Side chain substitutions in a minibinder for a 4-fold beta flower protein

The starting design is a 79-residue minibinder that lays its first and third helices across strands and loops of the target, a 4-fold beta flower protein from Gammaproteobacteria. All structures and outcomes here are computed, so experiments could tell a different story.

Target sequence, possibly one domain of the protein: MTPIFDKDSLLSGWFDGQNLFDLNMGWSGFITGGNVFEPGAVSWLGQVRGDVFLDRDGKPVAWMNKAKPAGTLKPLRPLKPLKPLRPLRPLRPLKPLKPLKPLVKLAPTGGWSRLSYQDWVSGR

Starting binder: GKEEFRELADEAGPFMARLYKRGPPKEIDKDEKLRRFKELFRRLMEAQRENAGKEEYSEEAQEVRRELREVLDELEAEQ

Co-folded model of the target and the binder:
Amino acid sequence: MTPIFDKDSLLSGWFDGQNLFDLNMGWSGFITGGNVFEPGAVSWLGQVRGDVFLDRDGKPVAWMNKAKPAGTLKPLRPLKPLKPLRPLRPLRPLKPLKPLKPLVKLAPTGGWSRLSYQDWVSGR
Amino acid sequence: GKEEFRELADEAGPFMARLYKRGPPKEIDKDEKLRRFKELFRRLMEAQRENAGKEEYSEEAQEVRRELREVLDELEAEQ
């Protein structure tokens, strides 16, 4: 899994290539066609461009460093899923080092989103 | 196969995003066909996650895909 950081470079969640998870590995979002949705109400949260998540106003709210996750292990091969009464939570990856916040030209008109990651994935 | 699910998800996502940009979320819930589309889209994404790693997705997932395909085609034709 790839770590997701907020505007203060704090670890805020995880990304598995299509789905977003919070720090408790709860399913918090999904991506299709470059668009991010909250899974409960299927509310549109914004877009993803490269390694950056954009809120509904197009402001960066979170970002990834797509280097390998902290630790040296290969990604685990998924086990054949069981059909549980509740969705299974992925195992929590090792906490990465706090990366430098990107200073790139992607800094948007008007700066970073005012939303925290938690508020953003909750549809605020 | 699972390519068909991925392709349909990649069509449905942008369509759903356009609905949110054109009107408030409550207007989506008032239109029965749009509400059905939203529910089917959610179920497709759940099915992809539940069937991850499988060579063939369950018959329940295939039914969701077929229904969503039909509804999305109808909605796009109305545009």

Helix 1 runs past target T32, G33, N35 and F37 toward W44, while helix 3 covers target V42, F30 and W27 and reaches Q18 and N19. Each round makes one substitution in the running best, which stays as it is unless the substitution is said to be kept.

Round 1 is G13->F in helix 1, where the glycine just grazes target T32, N35 and F37. Predicted affinity decreases sharply. The model finds no reliable bound arrangement, plausibly because the helix lies too close to the target here to admit a ring.

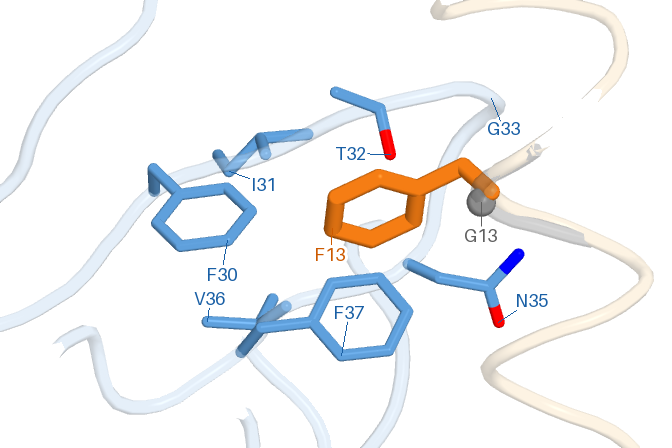
G13->F laid onto the earlier pose, with the old residue gray, the new side chain orange and target residues, including T32, N35 and F37, blue. Only one of the repeated predictions is pictured each time, with dashes for its possible hydrogen bonds; the description keeps to bonds found in a majority of the models.

Round 2 tries A17->S, one turn along, where alanine rests against target N35 and W44. The variant is far less likely to bind, by the model, and cannot be placed with confidence. A hydroxyl here may have to shed water without gaining a hydrogen bond in return.

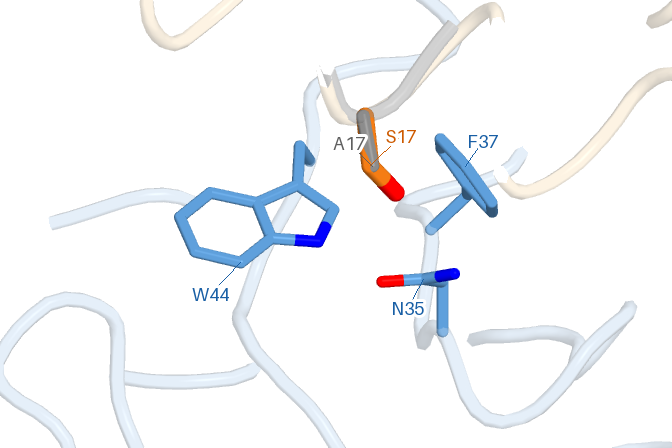
A17->S overlaid on the earlier pose, with target N35, F37 and W44.

Round 3 makes R42->I in helix 3, replacing an arginine that leans on target V42. The substitution is predicted to be neutral. Isoleucine meets target W27, F30 and P39, while binder Y20 loses its hydrogen bond to the backbone of target V42, so gains and losses may cancel.

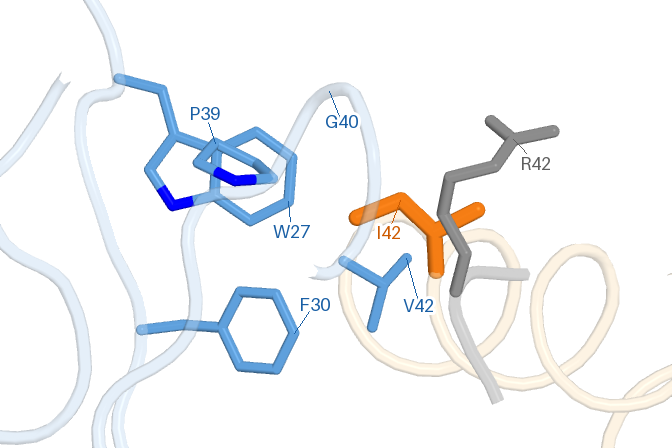
R42->I with target W27, F30, P39 and V42.

In round 4, R49->A shortens a helix 3 side chain that lies against target N19 and W27. This is predicted to be strongly deleterious, and no dependable pose emerges. Arginine's long chain and flat guanidinium group suit a tryptophan surface, which alanine probably cannot reach.

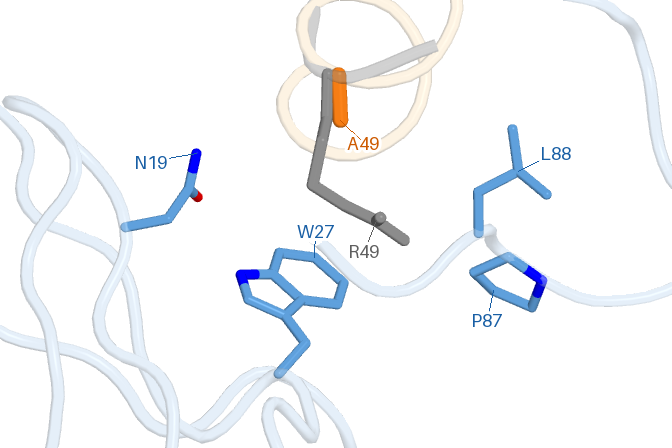
R49->A on the earlier pose, with target N19, W27, P87 and L88.

Round 5, A17->P, returns to the alanine beside target N35 and W44. The result is far inferior by the score, with no clear docking. Proline lacks the amide hydrogen a helix needs and may distort helix 1. Taken with serine, this suggests the site suits a small, nonpolar residue that favors a helix.

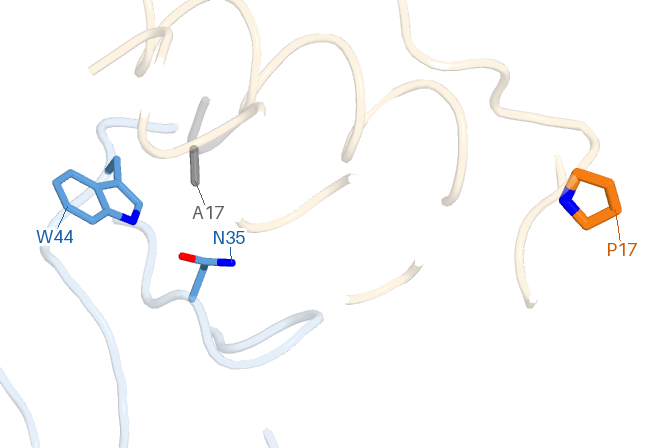
A17->P superposed on the earlier pose, with target N35 and W44.

Round 6 reverses a charge with R42->E, at the arginine touching target V42. Predicted affinity decreases steeply, and the binder's placement becomes uncertain. Since isoleucine is tolerated, the positive charge seems dispensable. The likelier problem is a carboxylate next to a largely nonpolar patch.

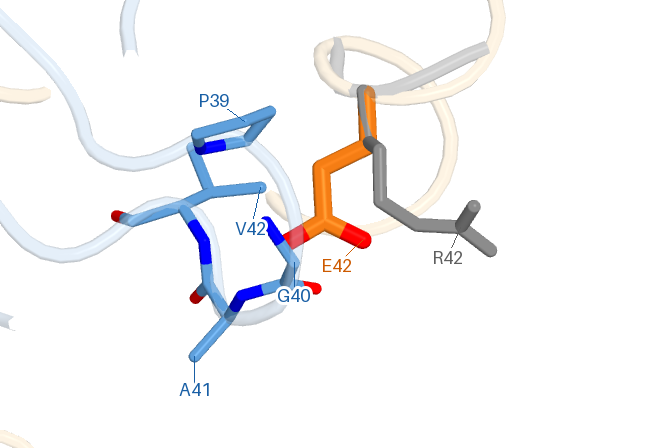
R42->E on the earlier pose, with target P39, G40, A41 and V42.

Round 7 is F41->M in helix 3, whose ring sits among target F30, T32, F37 and V42. By the model, binding becomes much less likely, and no trustworthy complex forms. Methionine is also hydrophobic, but a flexible chain presumably fills this aromatic site less well than a flat ring.

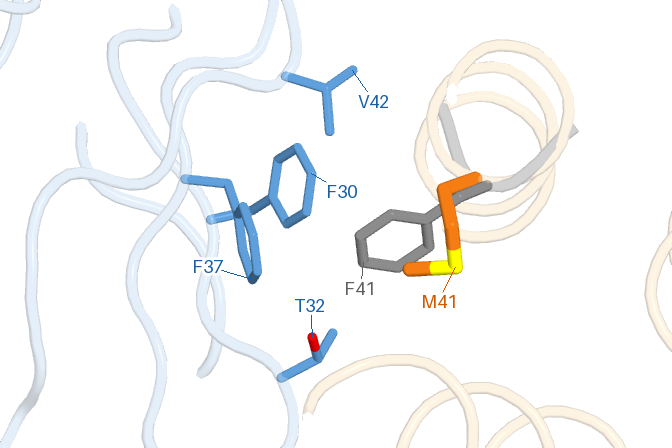
F41->M laid onto the earlier pose, with target F30, T32, F37 and V42.

Round 8 tries E50->D, at a helix 3 glutamate with no consistent target contact. The substitution is predicted to be beneficial and is kept. Aspartate brushes target R89, and binder Y20 loses its hydrogen bond to the backbone of target V42. Charge attraction may contribute, but so faint a contact does not really explain the gain.

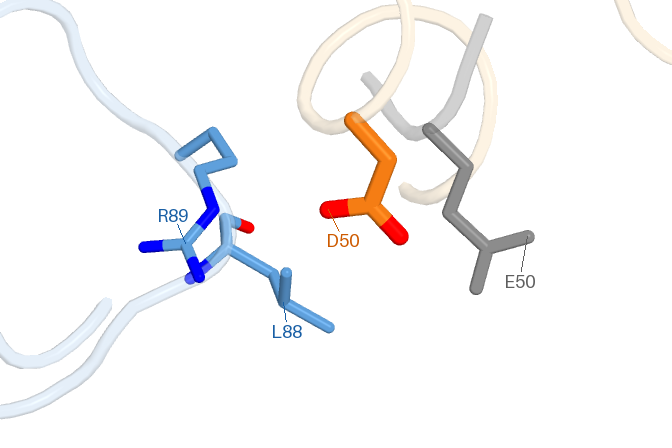
E50->D with target L88 and R89.

Round 9, F41->W, enlarges the ring surrounded by target F30, T32, F37 and V42. By the score it is far inferior to the running best, and it has no reliable pose. With methionine also disfavored, the site appears to select phenylalanine's particular size and shape.

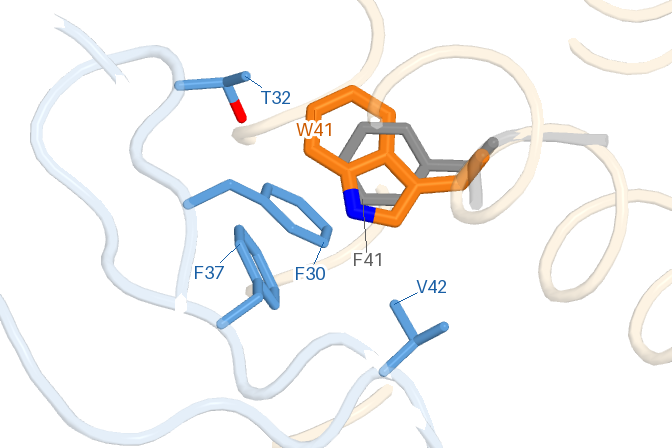
F41->W overlaid on the earlier pose, with target F30, T32, F37 and V42.

Round 10 makes R42->H. In the running best, this arginine touches target V42 and hydrogen bonds to the backbone of target P39. Predicted affinity decreases greatly, and no new contacts can be trusted. Arginine's stem and isoleucine both offer aliphatic surface, which histidine and glutamate may supply poorly because their polar groups sit nearer the backbone.

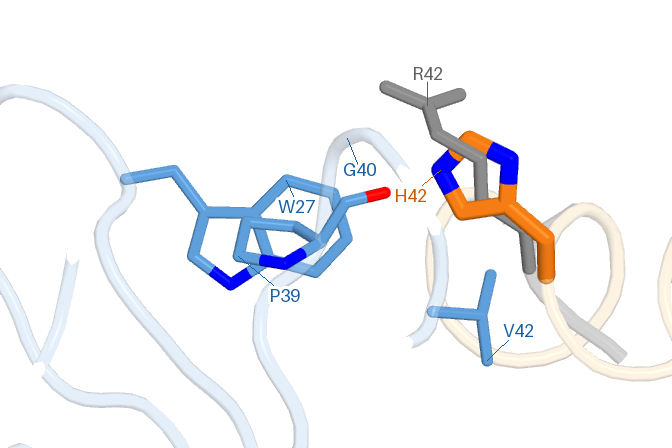
R42->H with target W27, P39, G40 and V42.

Round 11, G13->A, adds one methyl group where glycine skims target T32, N35 and F37. The change is predicted to be severely deleterious, and the model cannot settle on a pose. Alanine and phenylalanine together suggest that there is no room for any side chain here.

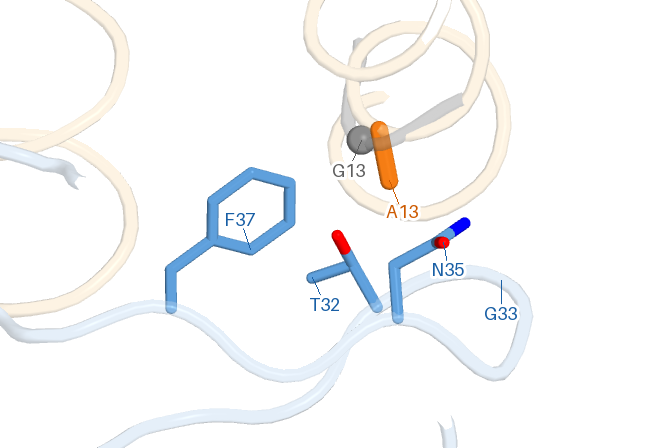
G13->A on the earlier pose, with target T32, G33, N35 and F37.

Round 12 is P14->D, replacing a helix 1 proline that rests on target G33. Predicted affinity increases greatly, and the substitution joins E50->D in the running best. Aspartate hydrogen bonds to target N35. Target T32 gains hydrogen bonds from the backbone of binder A9 and from both backbone and side chain of binder D10, while packing is lost between A9 and target T32 and between binder A17 and target N35. Removing proline may let the helix settle into this polar network, though that effect cannot be separated from adding the carboxylate.

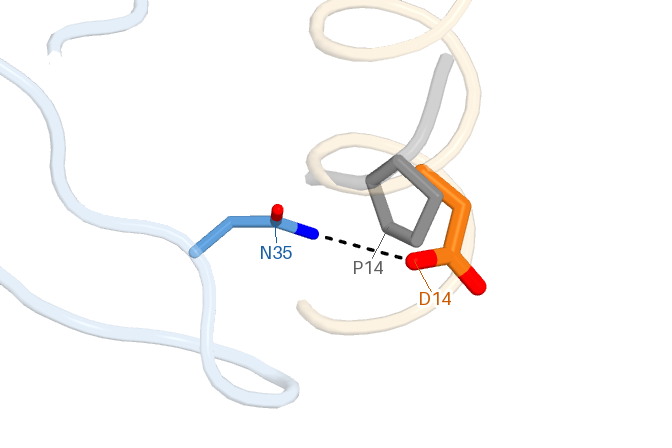
P14->D with target N35, the old binder laid onto the new pose.

Round 13 tries M45->R in helix 3, where methionine now contacts target Q18 and F30. The variant is much less likely to bind, by the model, and lacks a convincing pose. Partly burying a charge beside target F30 is a plausible cost.

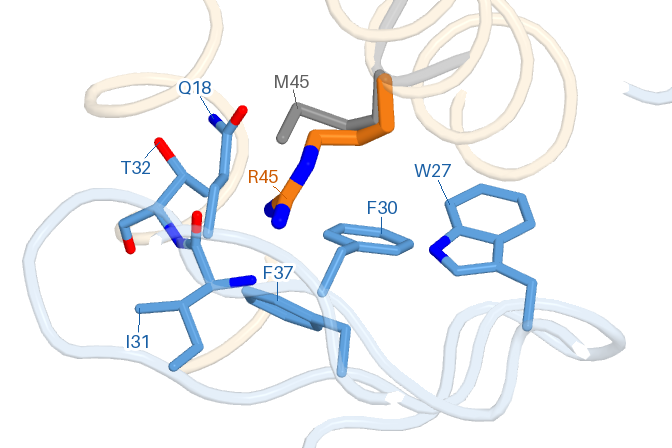
M45->R on the earlier pose, with target Q18, W27, F30 and T32.

In round 14, E46->L replaces a helix 3 glutamate lying against target W27. It is inferior by the score. Leucine touches the same tryptophan, so the contacts leave the loss unexplained. A greasier side chain beside an aromatic ring is no guarantee of a gain.

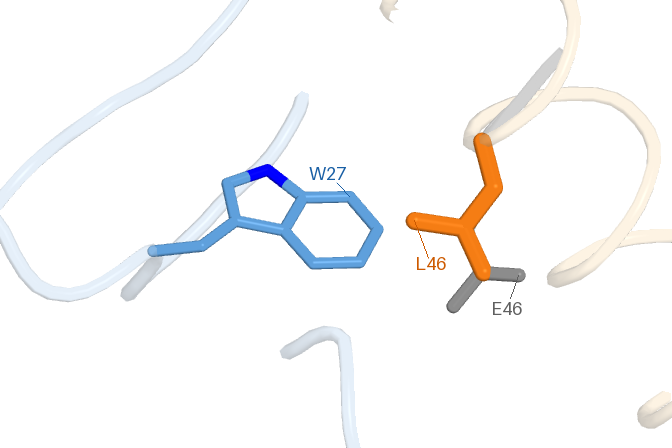
E46->L with target W27.

Round 15, M45->D, revisits the methionine on target Q18 and F30. A large decrease in predicted affinity follows, with no well-defined complex. Both charges fare badly here, which points to a need for uncharged, hydrophobic packing.

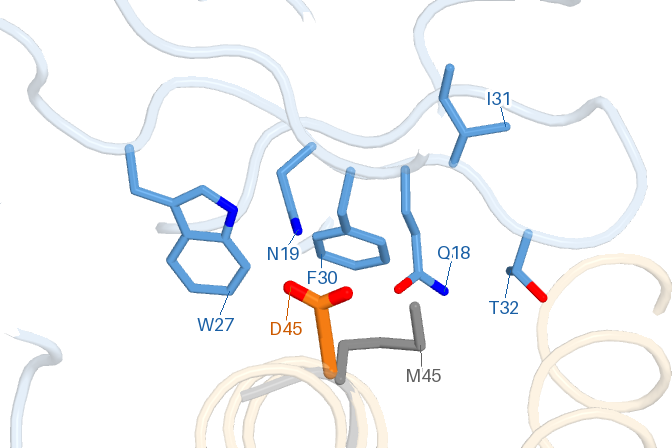
M45->D superposed on the earlier pose, with target Q18, N19, W27 and F30.

Round 16 makes D10->S in helix 1, where aspartate hydrogen bonds to target T32 and the backbone of target G33. The substitution is predicted to be deleterious. Serine only grazes those two residues, probably being too short to keep the network, and a new hydrogen bond from binder Y20 to target S43 apparently does not compensate.

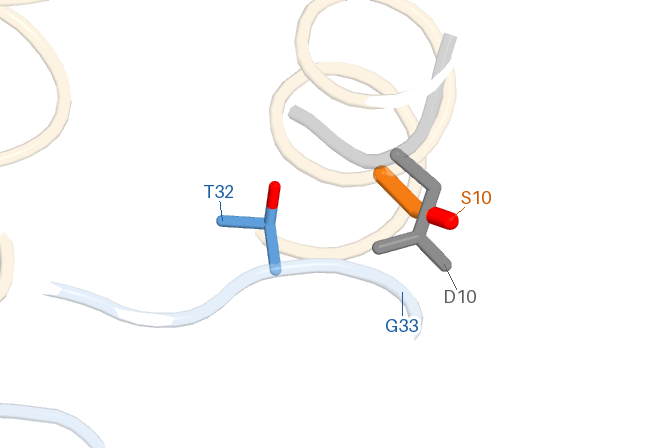
D10->S with target T32 and G33.

Round 17 is A9->L, at a helix 1 alanine whose backbone hydrogen bonds to target T32. Predicted affinity is essentially unchanged. Leucine trades that bond for packing against target F30 and T32, both of which binder F41 stops touching. Binder M16 also reaches target V42, and binder M45 reaches target F37 and P39. The packing seems to be redistributed with no net benefit.

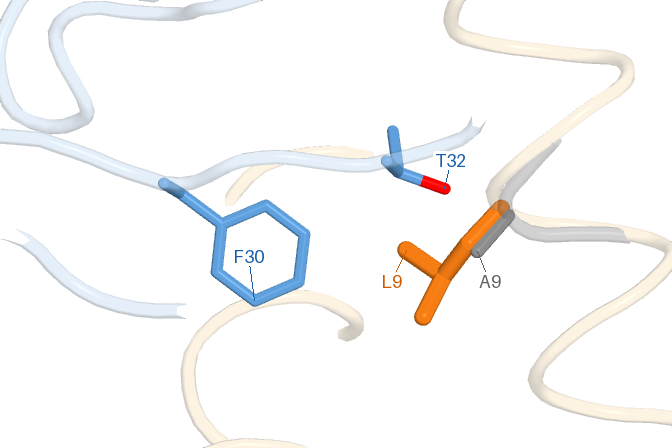
A9->L with target F30 and T32.

Round 18, D10->Q, puts a longer, neutral side chain in place of the aspartate bonded to target T32 and G33. By the model, this design is less likely to bind. Glutamine merely rests on G33, and binder D14 loses its hydrogen bond to target N35. Binder R42 shifts from target V42 to W27, and binder R49 picks up target F21. Since shorter and longer replacements both lose the bonds, aspartate's geometry or charge probably matters.

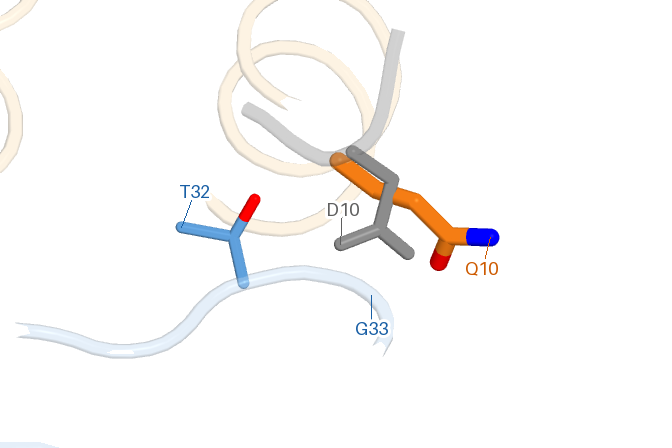
D10->Q with target T32 and G33.

Round 19 tries M16->L in helix 1, where methionine touches target F37. The variant is superior by the score and is kept. Leucine retains F37 and adds target V42, while binder R42 gains contact with target W27. A branched, less flexible side chain may fit this hydrophobic patch more snugly.

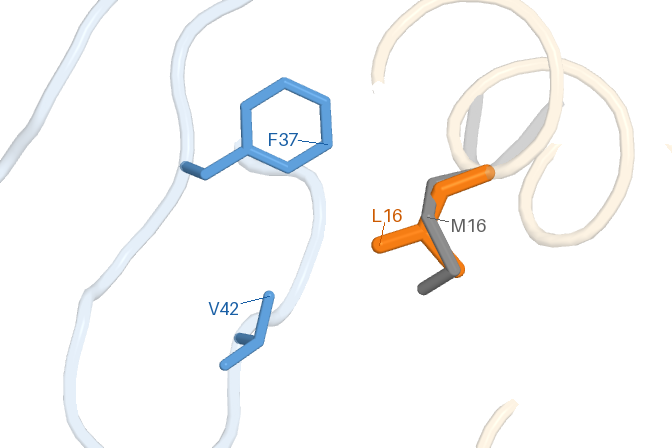
M16->L with target F37 and V42.

The best design overall carries P14->D, M16->L and E50->D. It is far more likely to bind than the start, by the model, and its interface is predicted with confidence.

Final binder: GKEEFRELADEAGDFLARLYKRGPPKEIDKDEKLRRFKELFRRLMEAQRDNAGKEEYSEEAQEVRRELREVLDELEAEQ

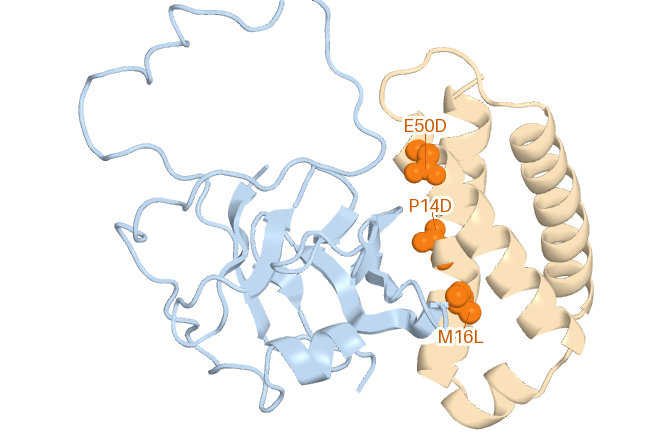
The whole final complex, with the target pale blue, the binder pale orange and the side chains that differ from the start as orange spheres.

On helix 1, the predictions favor a close approach held by hydrogen bonds: aspartate at binder position 10 for target T32 and G33, and aspartate over proline at 14. The bond from D14 to target N35 is absent from the final model, so that benefit may lie partly in how the helix sits. They also favor glycine at 13, alanine at 17 against target W44, and leucine at 16 against target F37 and V42. Position 9 accepts alanine or leucine. Binder Y20 and K21 also cover target W44, though neither is varied.

On helix 3, the predictions favor well-fitted packing over the target's aromatic surface: phenylalanine at binder position 41 among target F30, T32, F37 and V42, methionine at 45 on target F30, and arginine at 49 against target N19 and W27. Position 42 takes arginine or isoleucine. Glutamate is preferred to leucine at 46 and aspartate to glutamate at 50, for reasons the contacts leave open. The things to avoid in the binder, by these predictions, are a side chain at 13, serine or proline at 17, serine or glutamine at 10, a larger or floppier residue at 41, glutamate or histidine at 42, and either charge at 45.